The target is an acetyltransferase from Bacteroidota, possibly one domain of a larger protein. The binding site comprises the short strands and loops at its N-terminal end, plus a phenylalanine farther along the chain.

Target sequence: MEIGSNSLIEFNSVFSSELPTGKLTIGNNVKINSNVFLDFTGGLEIDDDVVISKDTYIITHSHGYDPRSLPMPKPLKIGKNVWVGAKVIICENVSLIGENSIIAAGAVVTKNVEANTIVGGNPAKMLKIK

Starting 74-residue minibinder: MIRPDRYSEDGEPVVEVEDDNQEVELVDFYAVSDTRLVADFKVGGAPVRVEVEVDDGEIVAQRVTVLGRLTVPN

Structure prediction before any mutation:
């Protein structure tokens, strides 16, 4: 687990891996607000200037259709200057959150997010090009 | 960098922080079962709990909880 300069982690945030190979990297000037859960089982890379708002939950592994099976890694990269809203769920099949994007509060993200877009809802869909 | 998969010569987990200005203090280390270990640290004054699951001498799972405000200086 690596964390860059000027980054801040608020209380009760949890970083978890279910595999010995899980790797977490957090860039510079990143803010992780309180009660965030970051699953890095499949690998999680958070680039510079990202803000993750309260109560957000990020998943990087899958058990398929058998909850007792071994975890399958599902890596994720969050591009620079992304703003993840409060109470967001980023599901396991997401491999990329494009740079400069915004994920509206309460979104359930099931697909990659294009750079320079705003997405929201459950399932999350593009709301606007920035 | 925090890497609970390293051990001291006495068998205690070692936390590595790649920022030389960040102080890390091991506060407590104990087993909660035959397969689960807990290490409590202070990282730059913030309480940090590391829980690991061990199988056949290998760390197979981990959970890090930041129990305060953790800042990484310049």
């Amino acid at each position: 687990m690596e964390i860059g300069s000027n980054s801040l982690i608020e209380f009760n945030s949890v970083f978890s891996s279910e595999l010995p190979t899980g790797k977490l990297t957090i860039g510079n000037n990143v803010k992780i607000n309180s009660n965030v859960f970051l699953d890095f089982t499949g690998g999680l890379e958070i680039d510079d200037d990202v803000v993750i708002s309260k109560d957000t939950y990020i998943i990087t592994h899958s058990h398929g259709y058998d909850p007792r099976s071994l975890p399958m890694p599902k890596p994720l990269k969050i591009g620079k200057n992304v703003w993840v809203g409060a109470k967001v769920i980023i599901c396991e099949n997401v491999s990329l959150i494009g740079e400069n994007s915004i994920i509206a509060a309460g979104a359930v993200v099931t697909k990659n997010v294009e750079a320079n877009t705003i997405v929201g809802g459950n399932p999350a869909k593009m709301l606007k090009i920035k | 960098m925090i890497r609970p998969d390293r051990y001291s010569e006495d068998g205690e987990p070692v936390v590595e922080v790649e920022d030389d200005n960040q102080e890390v203090e091991l506060v407590d280390f104990y087993a909660v079962s035959d397969t689960r270990l807990v290490a409590d640290f202070k990282v730059g004054g913030a309480p940090v709990r590391v829980e690991v699951e061990v199988d056949d001498g290998e760390i197979v799972a981990q959970r890090v909880t930041v129990l305060g405000r953790l800042t990484v200086p310049n």

None of these binders has been made or tested, so all structures and binding outcomes are computed predictions.

The starting binder pairs backbone to backbone with the target through its first strand and its two C-terminal strands, numbered 6 and 7. Every substitution below is in the binder, and each mutant is compared with the current lead, initially the starting design.

## Mutant 1

Problem: The claim is that p.Glu58Ala, p.Gln62Pro and p.Val64Ser make a better binder. Agree or disagree?

Solution: Disagree; predicted binding is far worse, and the mutant cannot be placed reliably on the target. In strand 6, Gln62 bonded to the backbone of target Ser17 and Val64 lay against target Phe15, while Glu58 only grazed target Pro20. Proline lacks an amide hydrogen and serine offers little nonpolar surface, so either could undermine strand pairing.

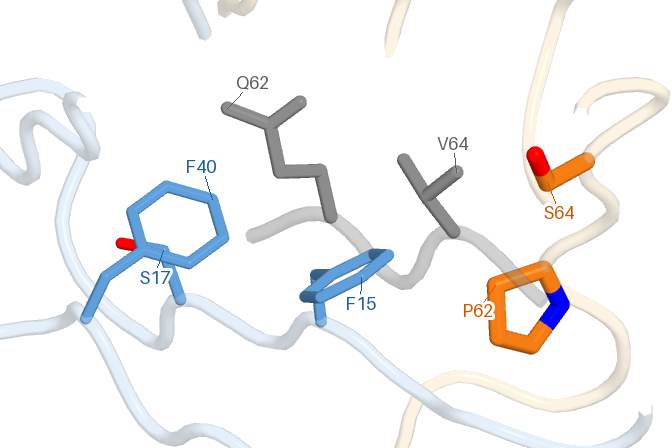
Substitutions p.Val64Ser and p.Gln62Pro are overlaid on the earlier pose near target Phe15, Ser17 and Phe40, with old side chains gray, new ones orange and target residues blue. The close-ups each come from a single predicted structure, whose polar contacts are dashed; some don't hold up in repeat predictions, and the text doesn't count them.

## Mutant 2

Problem: How do p.Val60Glu, p.Gln62Val and p.Asn74Asp alter recognition of the target?

Solution: Predicted recognition worsens. Val62 retains the contacts with target Ser17 and Phe40, and Asp74 stays peripheral, but binder Thr71 leaves target Leu8. Glu60 brings negative charge near target Glu18, a possible cost.

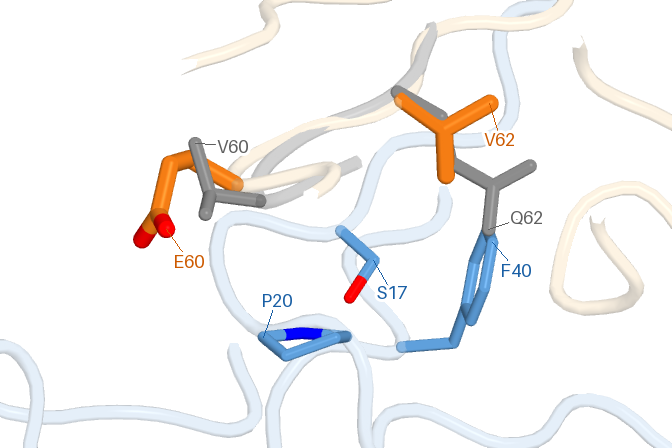
Substitutions p.Gln62Val and p.Val60Glu appear with target Ser17, Pro20 and Phe40.

## Mutant 3

Problem: True or false: p.Pro4Phe, p.Gln62Val and p.Thr71Arg together would favor binding.

Solution: True, as modelled, and this becomes the current lead. Pro4 had no lasting contact, whereas Phe4 rests on target Met1 and bonds to its backbone, plausibly using the amide hydrogen that proline lacks. Binder Ile2 switches its pairing from target Met1 to Ile3, and binder Arg6 reaches the backbone of target Leu19 and Pro20. Val62 and Arg71 preserve their predecessors' contacts. Strand 1 changes most, but no substitution can be credited alone.

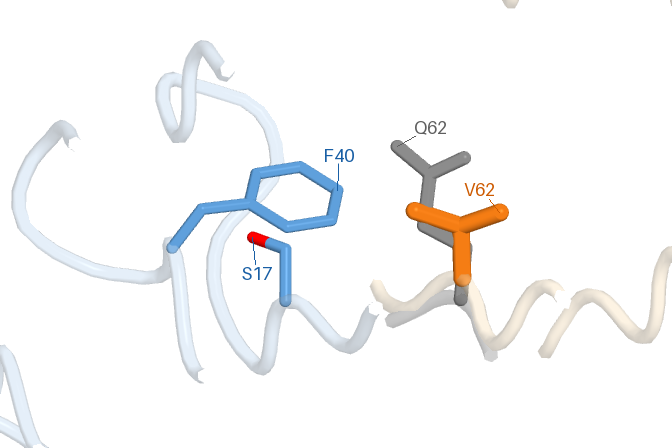
Substitution p.Gln62Val appears with target Ser17 and Phe40.

## Mutant 4

Problem: The claim is that p.Arg3Asn improves on the current lead. Agree or disagree?

Solution: Disagree; it is predicted to bind worse. Arg3 formed a salt bridge with target Glu2, which short, neutral asparagine cannot replace. Binder Ile2 and Phe4 also lose their backbone pairing, suggesting that the arginine holds strand 1 in place.

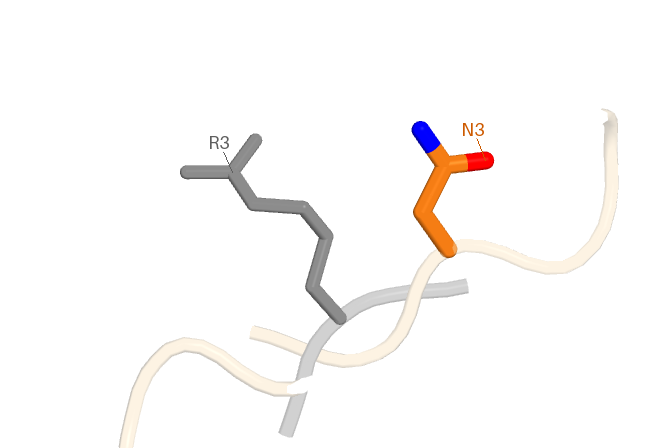
Substitution p.Arg3Asn is shown with the old binder overlaid on the new pose.

## Mutant 5

Problem: How do p.Arg3Tyr and p.Phe4Tyr affect recognition?

Solution: Recognition is predicted to worsen. Tyr3 gives up the salt bridge to target Glu2, and Tyr4 merely brushes target Met1. The neighboring backbone bonds disappear too. Losing arginine may be explanation enough, so the effect of the added hydroxyl at position 4 is unclear.

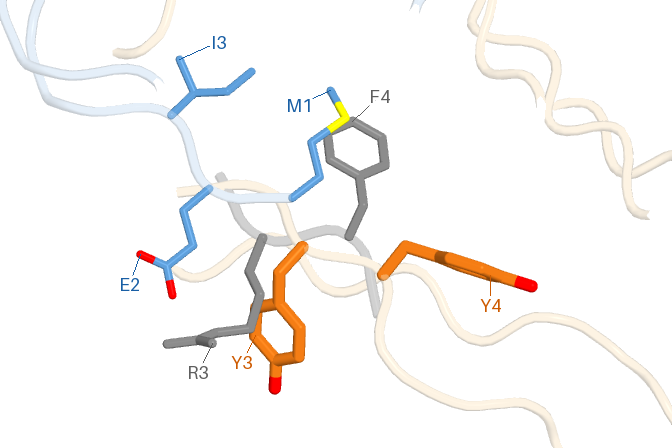
Substitutions p.Arg3Tyr and p.Phe4Tyr appear with target Met1, Glu2 and Ile3.

## Mutant 6

Problem: True or false: p.Arg6Lys with p.Leu67Phe would favor binding.

Solution: False; predicted binding is about the same, and the current lead stays. Arginine's branched tip bonded to the backbone of target Leu19, Pro20 and Gly22, while lysine reaches only Pro20. Loop residue Phe67 skims target Phe11, and binder Gly68 loses its bond there. The contacts do not explain why these losses cost so little.

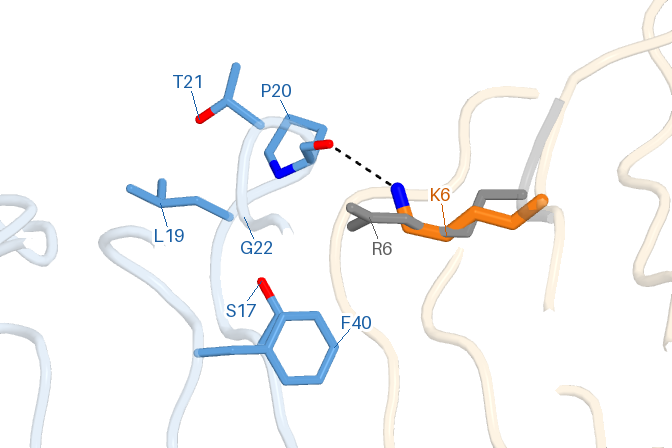
Substitution p.Arg6Lys appears with target Leu19, Pro20, Thr21 and Gly22.

## Mutant 7

Problem: The claim is that p.Asn74Asp alone makes a better binder. Agree or disagree?

Solution: Disagree; the two are about equal in prediction, so Asn74 stays. Either terminal residue only grazes target Ser5 and Asn6. Since p.Gln62Val also appeared in an improved design, suspicion for mutant 2 now falls on p.Val60Glu.

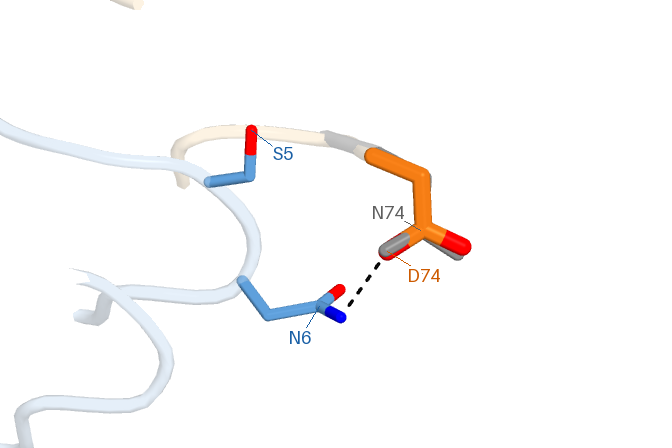
Substitution p.Asn74Asp appears with target Ser5 and Asn6.

## Mutant 8

Problem: How does p.Pro73Asp alter recognition?

Solution: Predicted recognition improves, and the substitution joins the current lead. Like proline, Asp73 makes only glancing contact with target Ser5 and Asn6, but binder Val72 now nestles against target Ser7. Removing the rigid proline ring may let the end of strand 7 settle more closely.

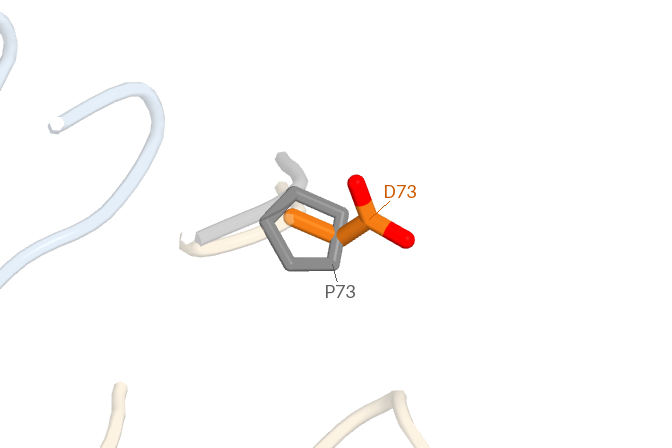
Substitution p.Pro73Asp is shown with no target residue near enough to draw.

## Mutant 9

Problem: True or false: p.Phe4Tyr, p.Val62Glu and p.Leu67Thr would favor binding.

Solution: False; they are predicted to disfavor it strongly. The substituted positions keep their contacts, but binder Gly68 loses its bond to target Phe11 and Val72 eases off target Ser7. Charged Glu62 against nonpolar target Phe40 is a plausible burden, though its effect is not isolated.

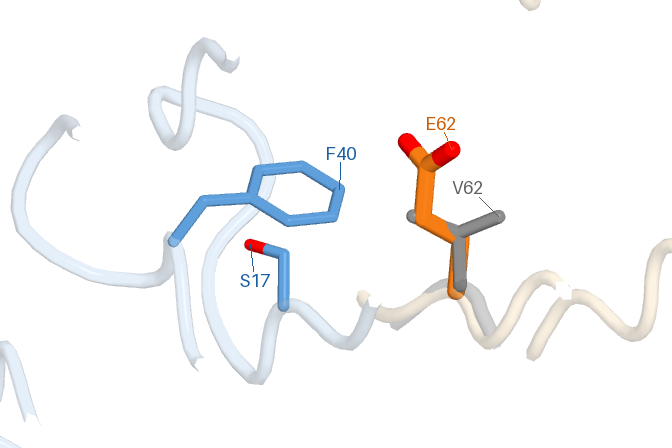
Substitution p.Val62Glu appears with target Ser17 and Phe40.

## Mutant 10

Problem: The claim is that p.Arg3Glu outperforms the current lead. Agree or disagree?

Solution: Disagree; modelled binding is far worse. Arg3 lay against target Glu2, whereas Glu3 finds no stable partner and strand 1 comes unpaired. Neutral asparagine was harmful and glutamate appears more so, as expected if like charges repel here.

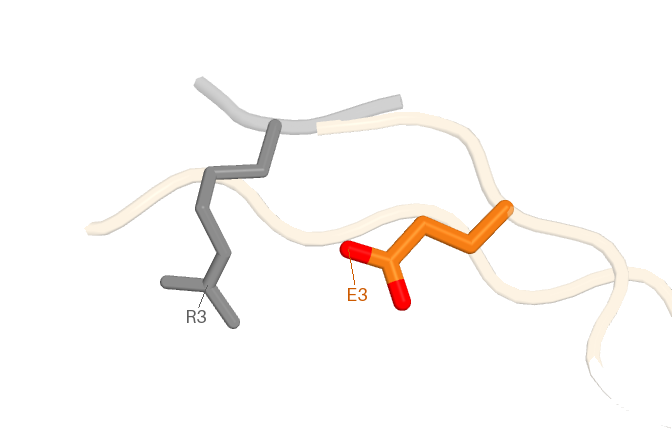
Substitution p.Arg3Glu is shown with the old binder overlaid on the new pose.

## Mutant 11

Problem: How do p.Val60Gln and p.Val66Tyr change recognition?

Solution: Predicted recognition worsens sharply. Gln60 loses the backbone bond that Val60 made with target Leu19. Tyr66 still contacts target Ile9 and Phe15, yet strand 1 loses its pairing. The large ring may crowd a space suited to valine, although either substitution could be responsible.

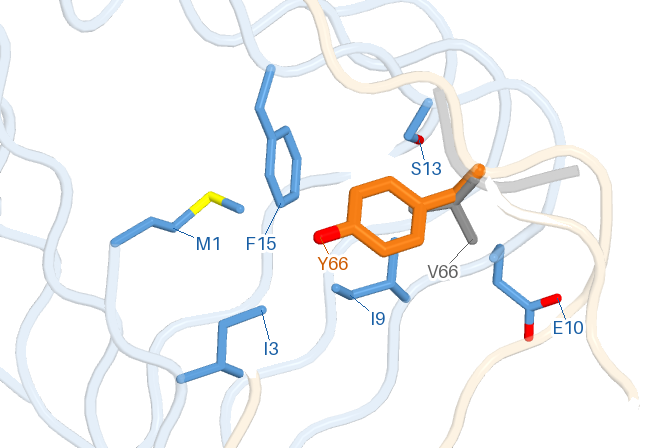
Substitution p.Val66Tyr appears with target Met1, Ile3, Ile9 and Phe15.

## Mutant 12

Problem: True or false: p.Ile2Leu with p.Glu58Asp would favor binding.

Solution: True by prediction, and both enter the current lead. Leu2 keeps the backbone bond to target Ile3 and adds close contact with it, although binder Val72 loosens from target Ser7. Neither acid at position 58 engages the target consistently. A better nonpolar fit for leucine is the likelier explanation, but it was not tried alone.

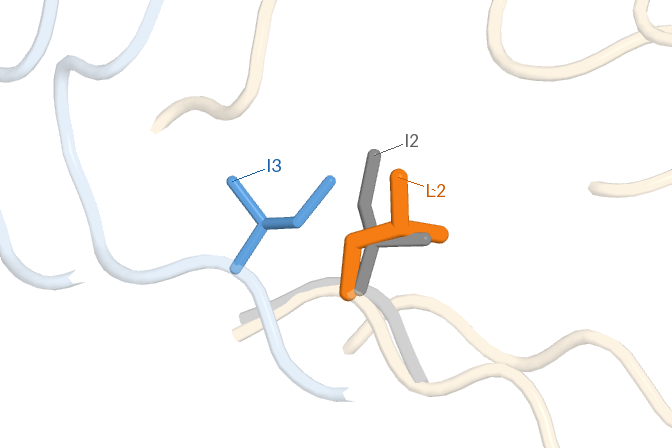
Substitution p.Ile2Leu appears with target Ile3.

## Mutant 13

Problem: The claim is that p.Phe4Tyr, p.Arg63Met and p.Leu67Val make a better binder. Agree or disagree?

Solution: Disagree; computed binding is much worse. Met63 covers target Val14 as arginine did, and Val67 remains marginal. Tyr4 loses the backbone bond to target Met1, and binder Leu2 slips from target Ile3 to Met1. This shift resembles the starting arrangement and may account for the decline.

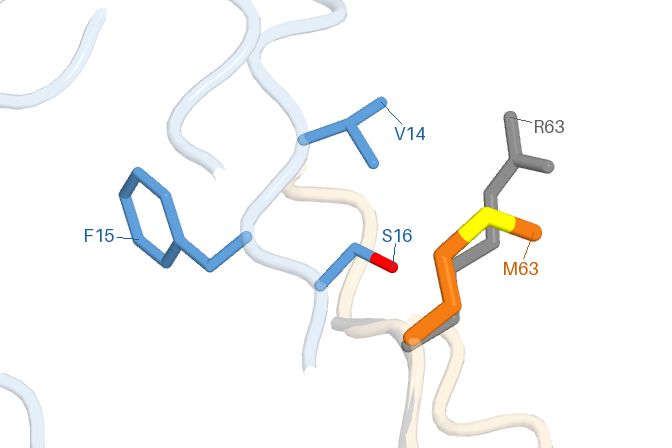
Substitution p.Arg63Met appears with target Val14, Phe15 and Ser16.

## Mutant 14

Problem: How do p.Leu2His and p.Val66Ser affect recognition?

Solution: Recognition is predicted to worsen greatly. His2 loses leucine's hold on target Ile3, and binder Arg6 releases the target loop. Ser66 gains hydrogen bonds to the backbone of target Glu10, Asn12 and Ser13 but abandons Ile9. The added polar bonds apparently cannot repay the lost contacts.

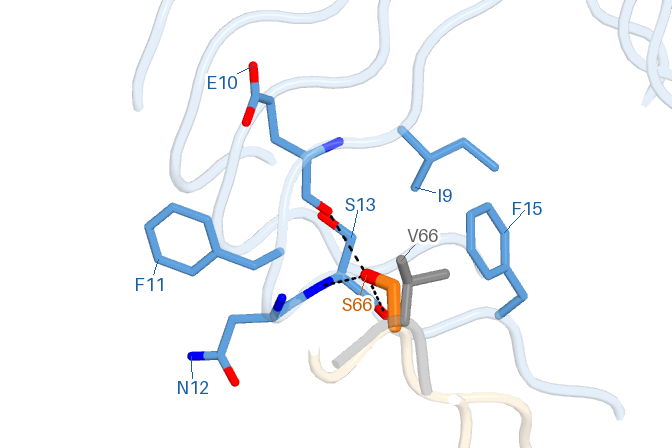
Substitution p.Val66Ser appears with target Ile9, Glu10, Asn12 and Ser13.

## Mutant 15

Problem: True or false: p.Ala61His, p.Val62Gln and p.Leu70Phe would favor binding.

Solution: False; predicted binding falls steeply. His61 presses on target Glu18, Phe70 retains target Ile9, and binder Arg71 gains target Asn6. However, Gln62 loses valine's contact with target Phe40, and binder Gly68 unpairs from target Phe11. These losses may outweigh the gains.

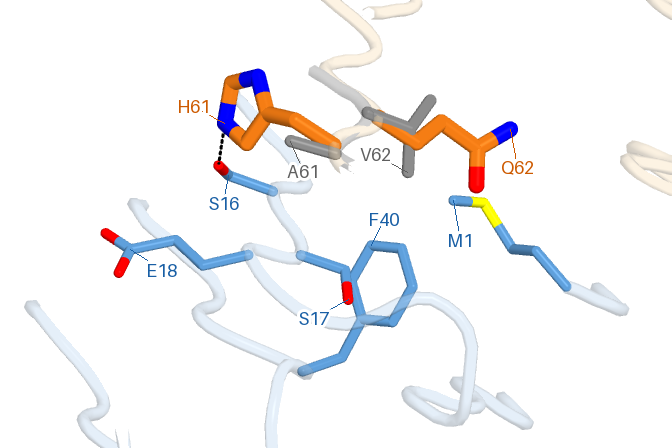
Substitutions p.Val62Gln and p.Ala61His appear with target Ser17, Glu18 and Phe40.

## Mutant 16

Problem: The claim is that p.Ala61Ser, p.Val64Ile and p.Arg71Thr improve on the current lead. Agree or disagree?

Solution: Disagree; the mutant is expected to bind worse. Ser61 moves against target Glu18, Ile64 keeps valine's contacts with target Met1 and Phe15, and position 71 stays peripheral. Binder Gly68 loses its bond to target Phe11, but mutant 6 tolerated that, so the cause is uncertain.

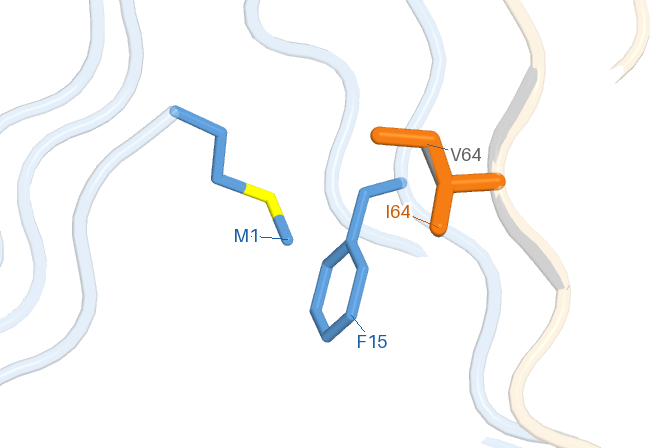
Substitution p.Val64Ile appears with target Met1 and Phe15.

## Mutant 17

Problem: How do p.Thr65Asp, p.Leu67Thr and p.Arg69Trp alter recognition?

Solution: Predicted recognition worsens. Asp65 largely withdraws from target Val14, which threonine covered, and Thr67 stays marginal. In the loop, Trp69 adds contact with target Phe11 but forfeits arginine's salt bridge to target Glu10. The extra aromatic surface seems insufficient compensation.

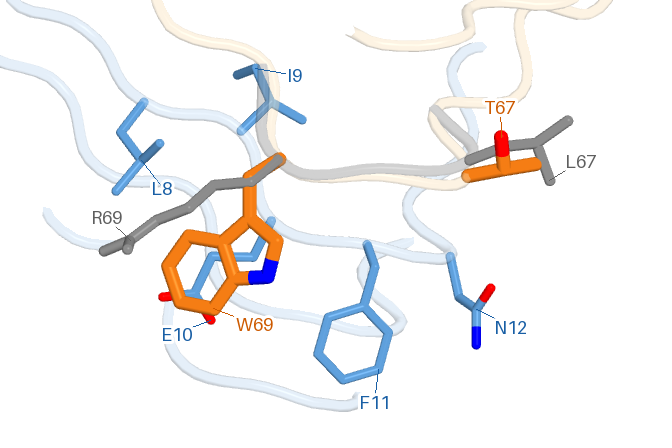
Substitutions p.Arg69Trp and p.Leu67Thr appear with target Leu8, Glu10 and Phe11.

## The resulting design

Mutant 12 is the best overall, with a confidently modelled interface and far better predicted binding than the start. It carries p.Ile2Leu, p.Pro4Phe, p.Glu58Asp, p.Gln62Val, p.Thr71Arg and p.Pro73Asp.

Final sequence: MLRFDRYSEDGEPVVEVEDDNQEVELVDFYAVSDTRLVADFKVGGAPVRVEVEVDDGDIVAVRVTVLGRLRVDN

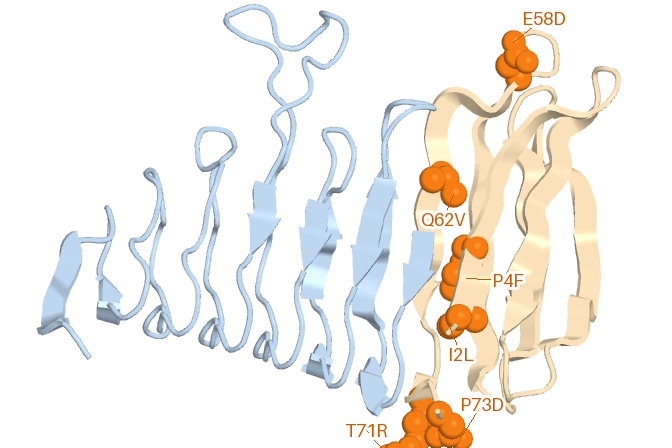
The final complex shows the target in pale blue, the binder in pale orange and side chains that differ from the start as orange spheres.

## What this target wants

The predictions favor extended backbone pairing supported by well-fitted nonpolar side chains. In strand 1, that means binder Leu2 against target Ile3 and Phe4 against target Met1. In strands 6 and 7, they favor compact aliphatic residues: binder Val62 on target Phe40, Val64 on target Met1 and Phe15, Val66 and Leu70 on target Ile9, and Val72 on target Ile3 and Gly4. Binder Arg63 and Thr65 cover target Val14.

Positive charge is favored near the target's glutamates, with binder Arg3 near Glu2 and Arg69 at Glu10. Binder Arg6 bonds to the loop around target Pro20, though lysine seems tolerable. Aspartate is preferred to proline at binder position 73 and makes little difference at 74.

The clearest thing to avoid is replacing binder Arg3, especially with an acid. Evidence from combined substitutions also argues against proline in the pairing strands, tyrosine at binder position 4, polar residues at 2, 60, 62, 64 or 66, and a bulky ring at 66.